# Editing a helical minibinder against UPF0102 protein A2954_06610

The target was UPF0102 protein A2954_06610 from Candidatus Roizmanbacteria, or possibly one domain of it. The site centred on a helix bearing Arg78, Arg79, Gln82, Phe83, Leu85, Leu86 and Lys87 flanked on one side by His33 to Trp36 and on the other by a loop from Asn88 to Lys91.

Target sequence: MTRHNKDIGQKGEIEAVSYLLKNGYRVVGQNYHTHWGEIDIIAEKDKKLSFIEVKSRVGESYGKPYEAVNFIKINKLRRPVQFFLLKNEYKNYKLSLDVISIVFTEDLSVKNLKYFENVASYQ

Starting binder, 66 residues: EEPYISEEEFEEYATRVFKIMAESKKNGDSDEELDEALEKVLSELDDDELDDFLPKFIRRKYFGQQ

In silico complex, binder last:
Amino acid sequence: MTRHNKDIGQKGEIEAVSYLLKNGYRVVGQNYHTHWGEIDIIAEKDKKLSFIEVKSRVGESYGKPYEAVNFIKINKLRRPVQFFLLKNEYKNYKLSLDVISIVFTEDLSVKNLKYFENVASYQ
Amino acid sequence: EEPYISEEEFEEYATRVFKIMAESKKNGDSDEELDEALEKVLSELDDDELDDFLPKFIRRKYFGQQ
Repeated sequence: MTRHNKDIGQKGEIEAVSYLLKNGYRVVGQNYHTHWGEIDIIAEKDKKLSFIEVKSRVGESYGKPYEAVNFIKINKLRRPVQFFLLKNEYKNYKLSLDVISIVFTEDLSVKNLKYFENVASYQ
Repeated sequence: EEPYISEEEFEEYATRVFKIMAESKKNGDSDEELDEALEKVLSELDDDELDDFLPKFIRRKYFGQQ
């Protein structure tokens, strides 16, 4: 990952957290790393625990982020989600695997943000 | 269909995981120390074994002994 792409990814996570807070979520984790992978954002609202992948791009999108994420991200998120649940207590929570897609302008203003909830079933 | 871990193997690893978490709490271990210890034990299991172990352990933890 180039330095430019890393900076956009970090800015995208900041914008995603801001969006989640404005929509009543509580962020319980960011950049959750495990031996088996990582989770960008973990958030909760109303007894729902959301595991969120953030996708950021500058300018026009080459494809729909939802379609690109759906197949690959399920495989990559499964283990870190399991490890998170093993360590923590979230009894009676519904689980959701989500995507936040952000497109930035060239000057790094948010051009578009879309939140796709429950793009894959955990179970 | 046969699971990739036996019930005896499940109980062995479940006991080790619970013990690590209990000792970490008693010793005041940092989150990093706990993560390292848990990941070390769980890394002894391959992907197929983890596919059997983790869902069963999580179900037991969140819904009691079933």

All structures and outcomes here were computed, and none was confirmed by experiment. Each variant was compared with the parent, meaning the best design up to that point. Edits always refer to binder residues.

## Glu39→Val and Ile58→Met

The variant with Glu39→Val and Ile58→Met was predicted to bind worse than the starting design. In helix 2, Glu39 had hydrogen-bonded to the backbone of target His35. Valine, which has no polar side chain, lost that bond and contact with target Thr34. In helix 3, Met58 traded target Gln82 for Leu86, while binder Tyr62 lost some packing against the target. Either edit could have been responsible, and neither was kept.

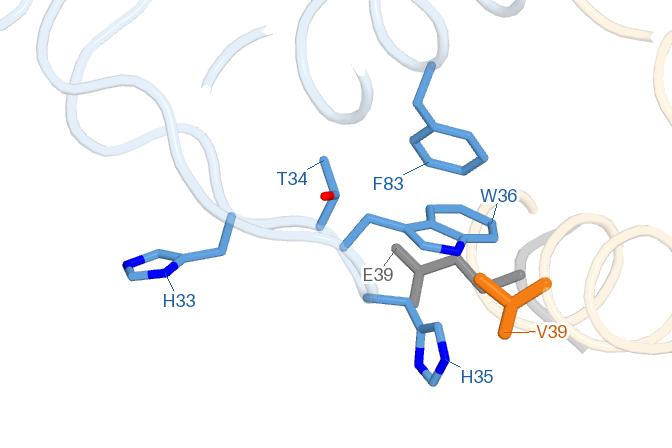
Glu39→Val beside target His35, Trp36 and Phe83, with the old side chain gray, the new one orange and target residues blue. Dashes in these pictures mark polar contacts in a single prediction; the description keeps to bonds found in a majority of the models.

## Leu54→Phe and Ile58→Leu

Together, Leu54→Phe and Ile58→Leu were expected to help. Both sit in helix 3. Leu54 had met only target Gln82, whereas the phenyl ring also reached Arg79, Phe83 and Leu86. Leu58 kept isoleucine's contacts with target Gln82 and Leu85 and added Leu86. Fuller coverage of this largely nonpolar face probably explained the gain, though the two contributions could not be separated. This variant became the parent.

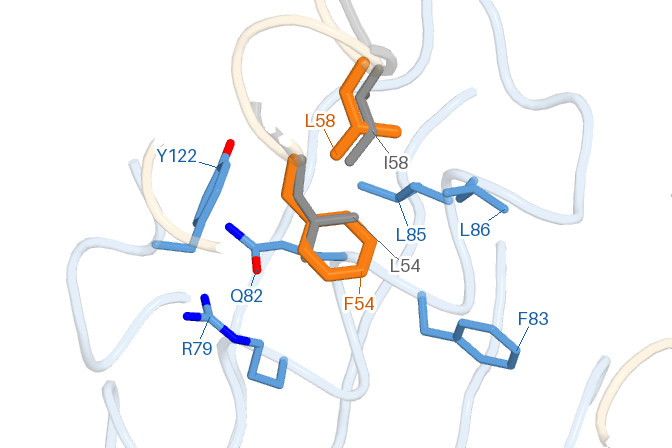
Leu54→Phe and Ile58→Leu with target Arg79, Gln82, Phe83, Leu85 and Leu86.

## Met21→Lys and Phe57→Tyr

Predicted binding stayed about the same with Met21→Lys and Phe57→Tyr. Met21, in helix 1, had only grazed the target. Lysine hydrogen-bonded to the backbone of target Leu86, rested against Lys87 and formed a salt bridge with Glu89. In helix 3, Tyr57 lay against target Leu86 just as phenylalanine had. The new polar contacts may only have repaid the cost of shedding water, and the parent was retained.

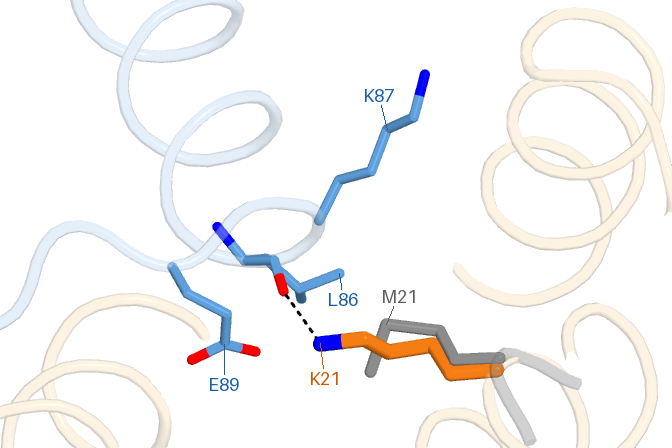
Met21→Lys near target Leu86, Lys87 and Glu89.

## Asp31→Trp and Phe57→Trp

Asp31→Trp with Phe57→Trp was expected to hurt badly. Trp31, in helix 2, leaned on target Lys87, which aspartate had only brushed, but it removed a negative charge near that lysine. Trp57 still met target Leu86, while its neighbour, binder Leu58, no longer did. The larger ring may have crowded helix 3, although such modest contact changes did not fully explain the drop. Both edits were discarded.

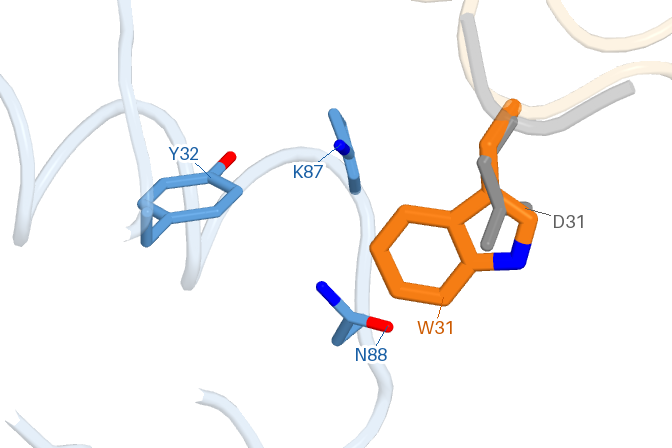
Asp31→Trp near target Tyr32, Lys87 and Asn88.

## Leu38→Ala and Phe54→Gln

Combining Leu38→Ala with Phe54→Gln gave far worse predicted binding. The variant could not be placed reliably on the target, so its contacts were unknown. In the parent, Leu38 in helix 2 had covered target Phe83 and Lys87, and Phe54 had spanned Arg79 to Leu86. Shrinking one and making the other polar plausibly stripped away much of the hydrophobic centre. The parent stood.

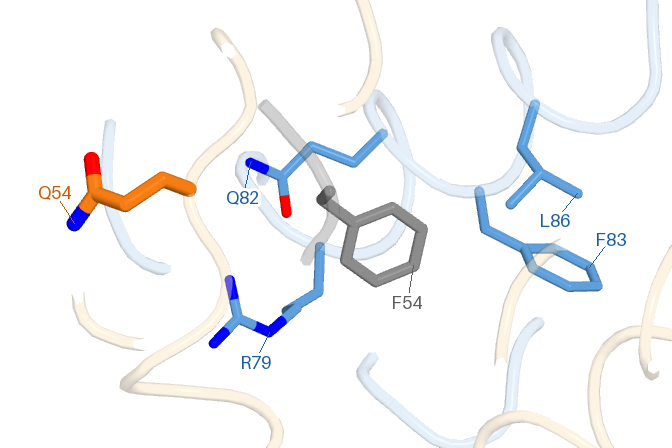
Phe54→Gln, with the variant laid onto the parent's pose, beside target Arg79, Gln82, Phe83 and Leu86.

## Leu34→Phe and Leu50→Tyr

A large loss of binding was predicted for Leu34→Phe with Leu50→Tyr. In helix 2, Phe34 simply kept leucine's contact with target Lys87. In helix 3, Leu50 had touched target Trp36 and Arg79, but tyrosine left Trp36 for Gln82. Target Arg79 also lost its hydrogen bond with the binder's Asp47 backbone, its salt bridge with Asp51 and its contact with Phe54. That disruption probably outweighed the contacts gained elsewhere, and the variant was dropped.

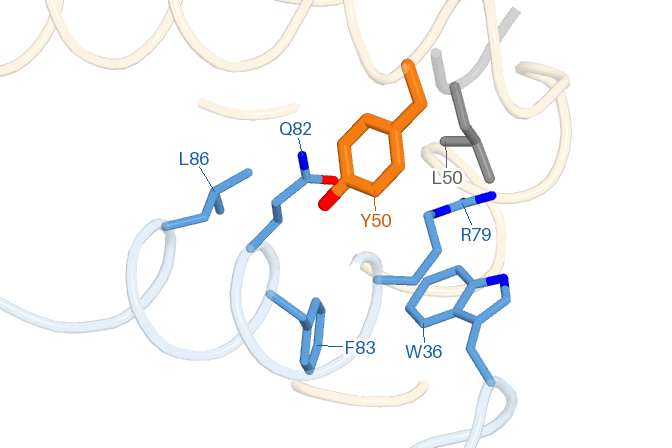
Leu50→Tyr among target Trp36, Arg79, Gln82 and Phe83.

## Asp47→Tyr and Phe54→His

Asp47→Tyr and Phe54→His, both in helix 3, were predicted to make binding much worse. No trustworthy bound arrangement emerged. Tyrosine could not reproduce the salt bridge from Asp47 to target Arg79, and histidine offered a smaller, more polar ring where Phe54 had met target Phe83 and Leu86. As with glutamine, polarity at position 54 was a plausible culprit, but it was not tested alone. Neither edit was carried forward.

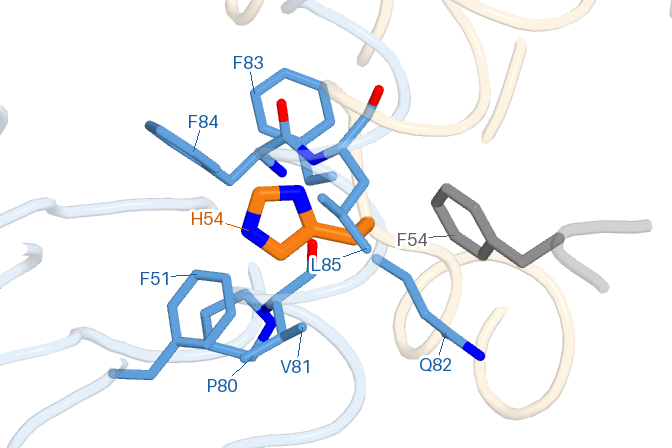
Phe54→His, with the variant superimposed on the parent's pose, near target Gln82, Phe83 and Leu85.

## Leu38→Phe and Leu50→Gln

The pairing of Leu38→Phe and Leu50→Gln was expected to hurt severely. Phe38 added target Leu86 to its contacts, and Gln50 hydrogen-bonded to target Trp36 and Arg79, where leucine had made nonpolar contact. As with Tyr50, the backbone of binder Asp47 lost its bond to target Arg79. The contacts looked richer overall and explained the result poorly, though an oversized ring or a partly buried amide might have been costly. The parent remained.

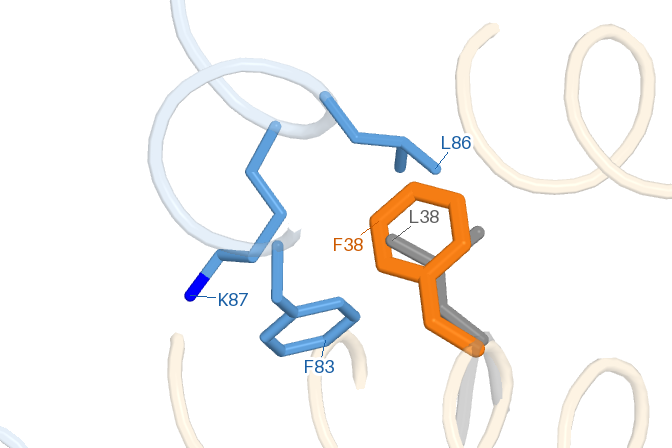
Leu38→Phe against target Phe83, Leu86 and Lys87.

## Met21→His and Asp35→Ser

With Met21→His and Asp35→Ser, the design was predicted to bind better. His21 settled against target Leu86 and hydrogen-bonded to the backbone of Lys87, both of which methionine had scarcely reached. In helix 2, Ser35 still touched target Phe83 and Lys87, replacing aspartate's salt bridge to the lysine with a hydrogen bond. Binder Asp31 took up a salt bridge with that lysine, and binder Leu42 reached target Leu86. A small neutral residue may have suited the edge of the hydrophobic patch better. Both edits entered the new parent.

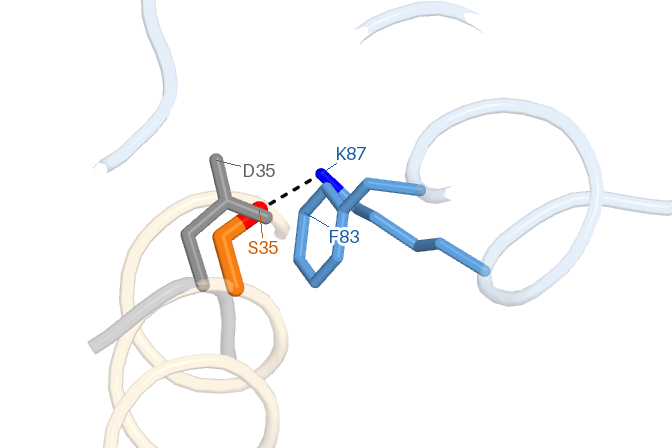
Asp35→Ser beside target Phe83 and Lys87.

## Glu39→Met and Ser43→Trp

Glu39→Met and Ser43→Trp, a turn apart in helix 2, were expected to hurt. Met39 lay along target Thr34, His35, Trp36 and Phe83 but, like valine, lacked the hydrogen bond to the His35 backbone. Trp43 pressed against target His35 and Trp36, which serine had hardly contacted. The added nonpolar surface apparently did not make up for the lost bond, and the edits were set aside.

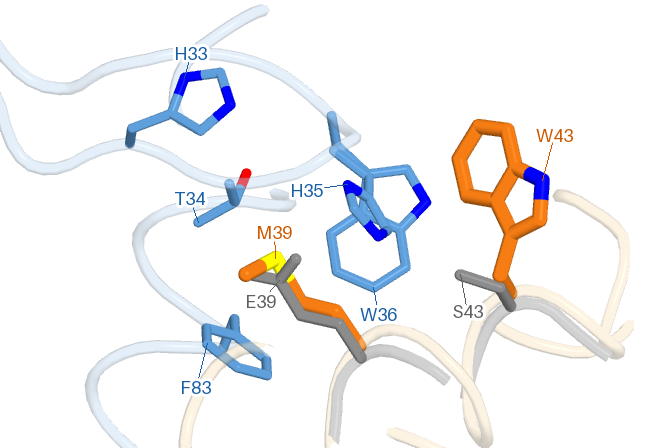
Glu39→Met and Ser43→Trp with target Thr34, His35, Trp36 and Phe83.

## His21→Lys and Ala37→Lys

His21→Lys with Ala37→Lys left predicted binding essentially unchanged. Lys21 gave up histidine's packing against target Leu86, but bonded to the backbones of Leu86 and Lys87 and paired with Glu89. Position 37, in helix 2, had no lasting target contact in either form. Position 21 therefore seemed to accept either polar side chain. The parent kept His21 and Ala37.

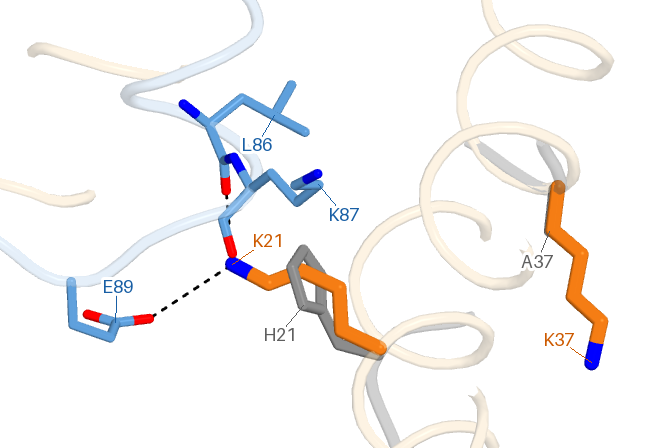
His21→Lys and Ala37→Lys, shown with target Leu86, Lys87 and Glu89.

## Phe53→Met and Lys61→Arg

Much weaker binding was predicted for Phe53→Met with Lys61→Arg, both in helix 3. Lys61 had hydrogen-bonded to the backbones of target Leu85, Leu86 and Asn88, at the end of the target helix. Arginine lost the Asn88 bond and lay against Leu86 and Glu89. Met53 lost phenylalanine's faint touch on target Leu86, and binder His21 came away from the target. Lysine's compact charged tip may have fitted these backbone oxygens better, though losing Phe53 could also have unsettled the binder. The variant was rejected.

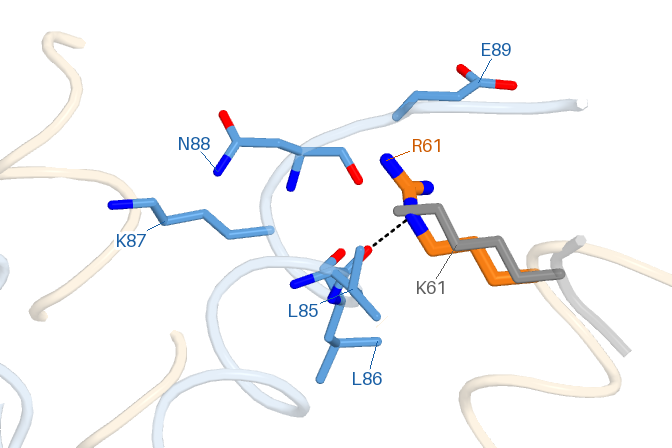
Lys61→Arg beside target Leu85, Leu86, Asn88 and Glu89.

## Glu36→Ala and Ala37→Lys

Glu36→Ala and Ala37→Lys were expected to make little difference. Neither helix 2 position held a consistent target contact before or after, which probably explained why the shift in charge was tolerated. The parent was unchanged.

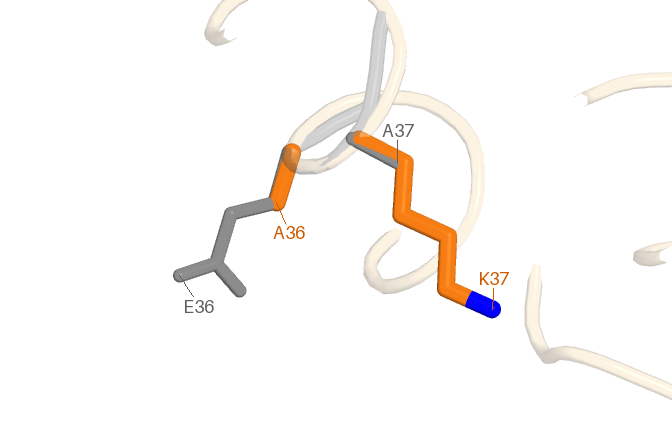
Glu36→Ala and Ala37→Lys, with no target residue close enough to be drawn.

## His21→Lys and Leu38→Val

The variant carrying His21→Lys and Leu38→Val was predicted to bind worse. Lys21 again formed its salt bridge with target Glu89. Leu38 had reached target Phe83, Leu86 and Lys87, but the shorter valine met only Phe83, and binder Leu42 lost Phe83 and Leu86. Since Lys21 had been tolerated earlier, thinner packing around Val38 was the likelier cause. Neither edit was adopted.

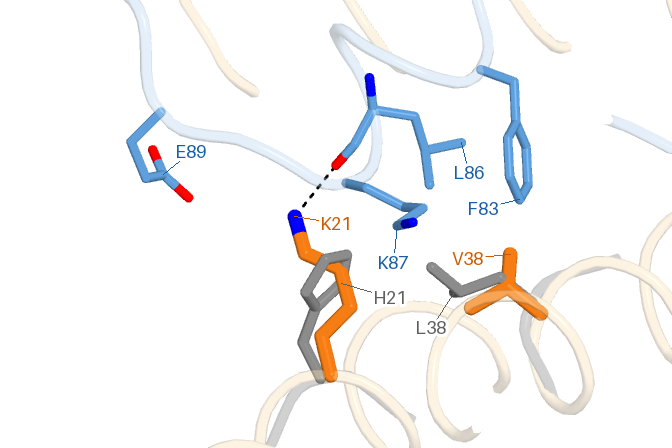
His21→Lys and Leu38→Val with target Phe83, Leu86, Lys87 and Glu89.

## Leu38→Val and Ser43→Asp

Leu38→Val alongside Ser43→Asp was expected to hurt. Asp43 gained a hydrogen bond to target His35, as did binder Glu39. However, Val38 again touched only target Phe83, and binder Leu42 again lost Leu86. The repeated pattern suggested that polar bonds at the rim could not replace leucine's reach in the centre. The parent was kept.

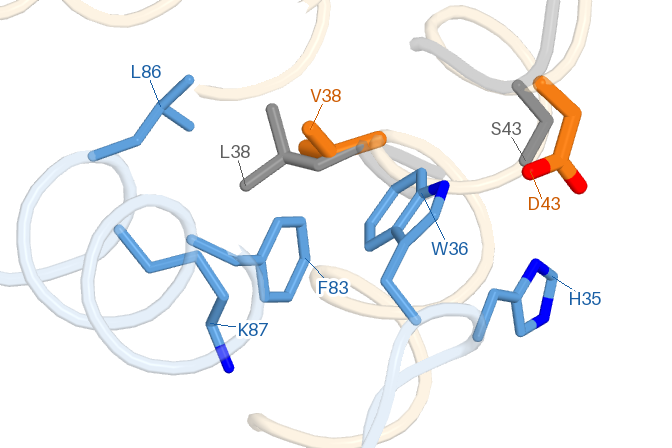
Leu38→Val and Ser43→Asp with target His35, Trp36, Phe83, Leu86 and Lys87.

## Asp51→Lys and Phe57→His

Predicted binding fell sharply with Asp51→Lys and Phe57→His. The modelled complex was too uncertain to show contacts. In helix 3 of the parent, Asp51 had formed salt bridges with target Arg78 and Arg79, so lysine would probably have been repelled there. Histidine also made the ring beside target Leu86 smaller and more polar. Either change could have contributed, and both were discarded.

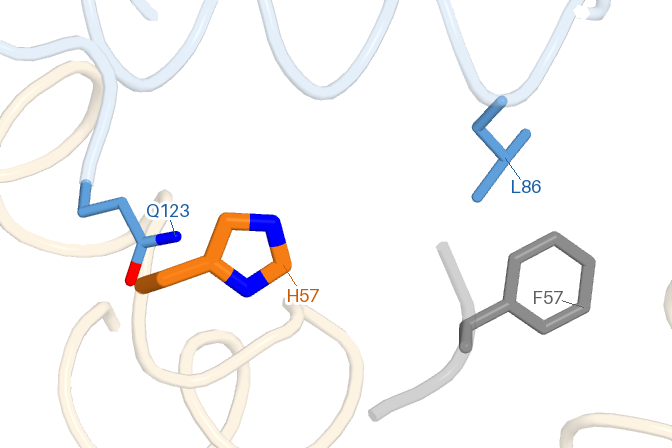
Phe57→His, with the variant overlaid on the parent's pose, near target Leu86 and Gln123.

## The final design

The best design carried Met21→His, Asp35→Ser, Leu54→Phe and Ile58→Leu. It was predicted to bind far better than the start, with a confidently modelled interface.

Final binder: EEPYISEEEFEEYATRVFKIHAESKKNGDSDEELSEALEKVLSELDDDELDDFFPKFLRRKYFGQQ

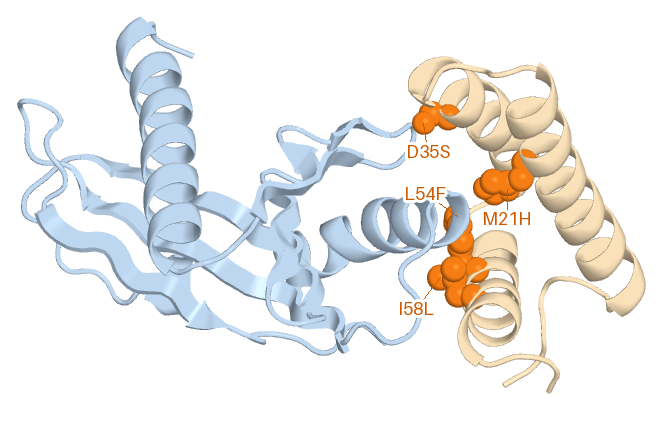
The whole final complex, with the target pale blue, the binder pale orange and side chains that differ from the start as orange spheres.

## What this target wants

Because edits came in pairs, preferences at single positions remained inferences. The predictions favored a well-fitted hydrophobic centre over target Phe83, Leu85 and Leu86, built from binder Leu38, Phe54 and Leu58 with support from Val17, Leu42 and Phe57. Leucine was also preferred at binder position 50, against target Trp36 and Arg79.

Around that centre, they favored specific polar partners. Binder Asp47 and Asp51 met the target's arginines, Glu39 bonded to the target His35 backbone, and Lys61 and Tyr62 bonded to the backbone at the end of the target helix. Near target Lys87, the preferred binder set was Asp31, a small neutral Ser35, and histidine or lysine at position 21. Binder positions 36 and 37 tolerated the changes tried.

The predictions argued against shrinking or enlarging binder Leu38, making position 54 polar, or swapping Glu39 for a nonpolar residue. They also disfavored variants that removed the acids facing the target's arginines, replaced Lys61 with arginine, or added bulky aromatics at the rim.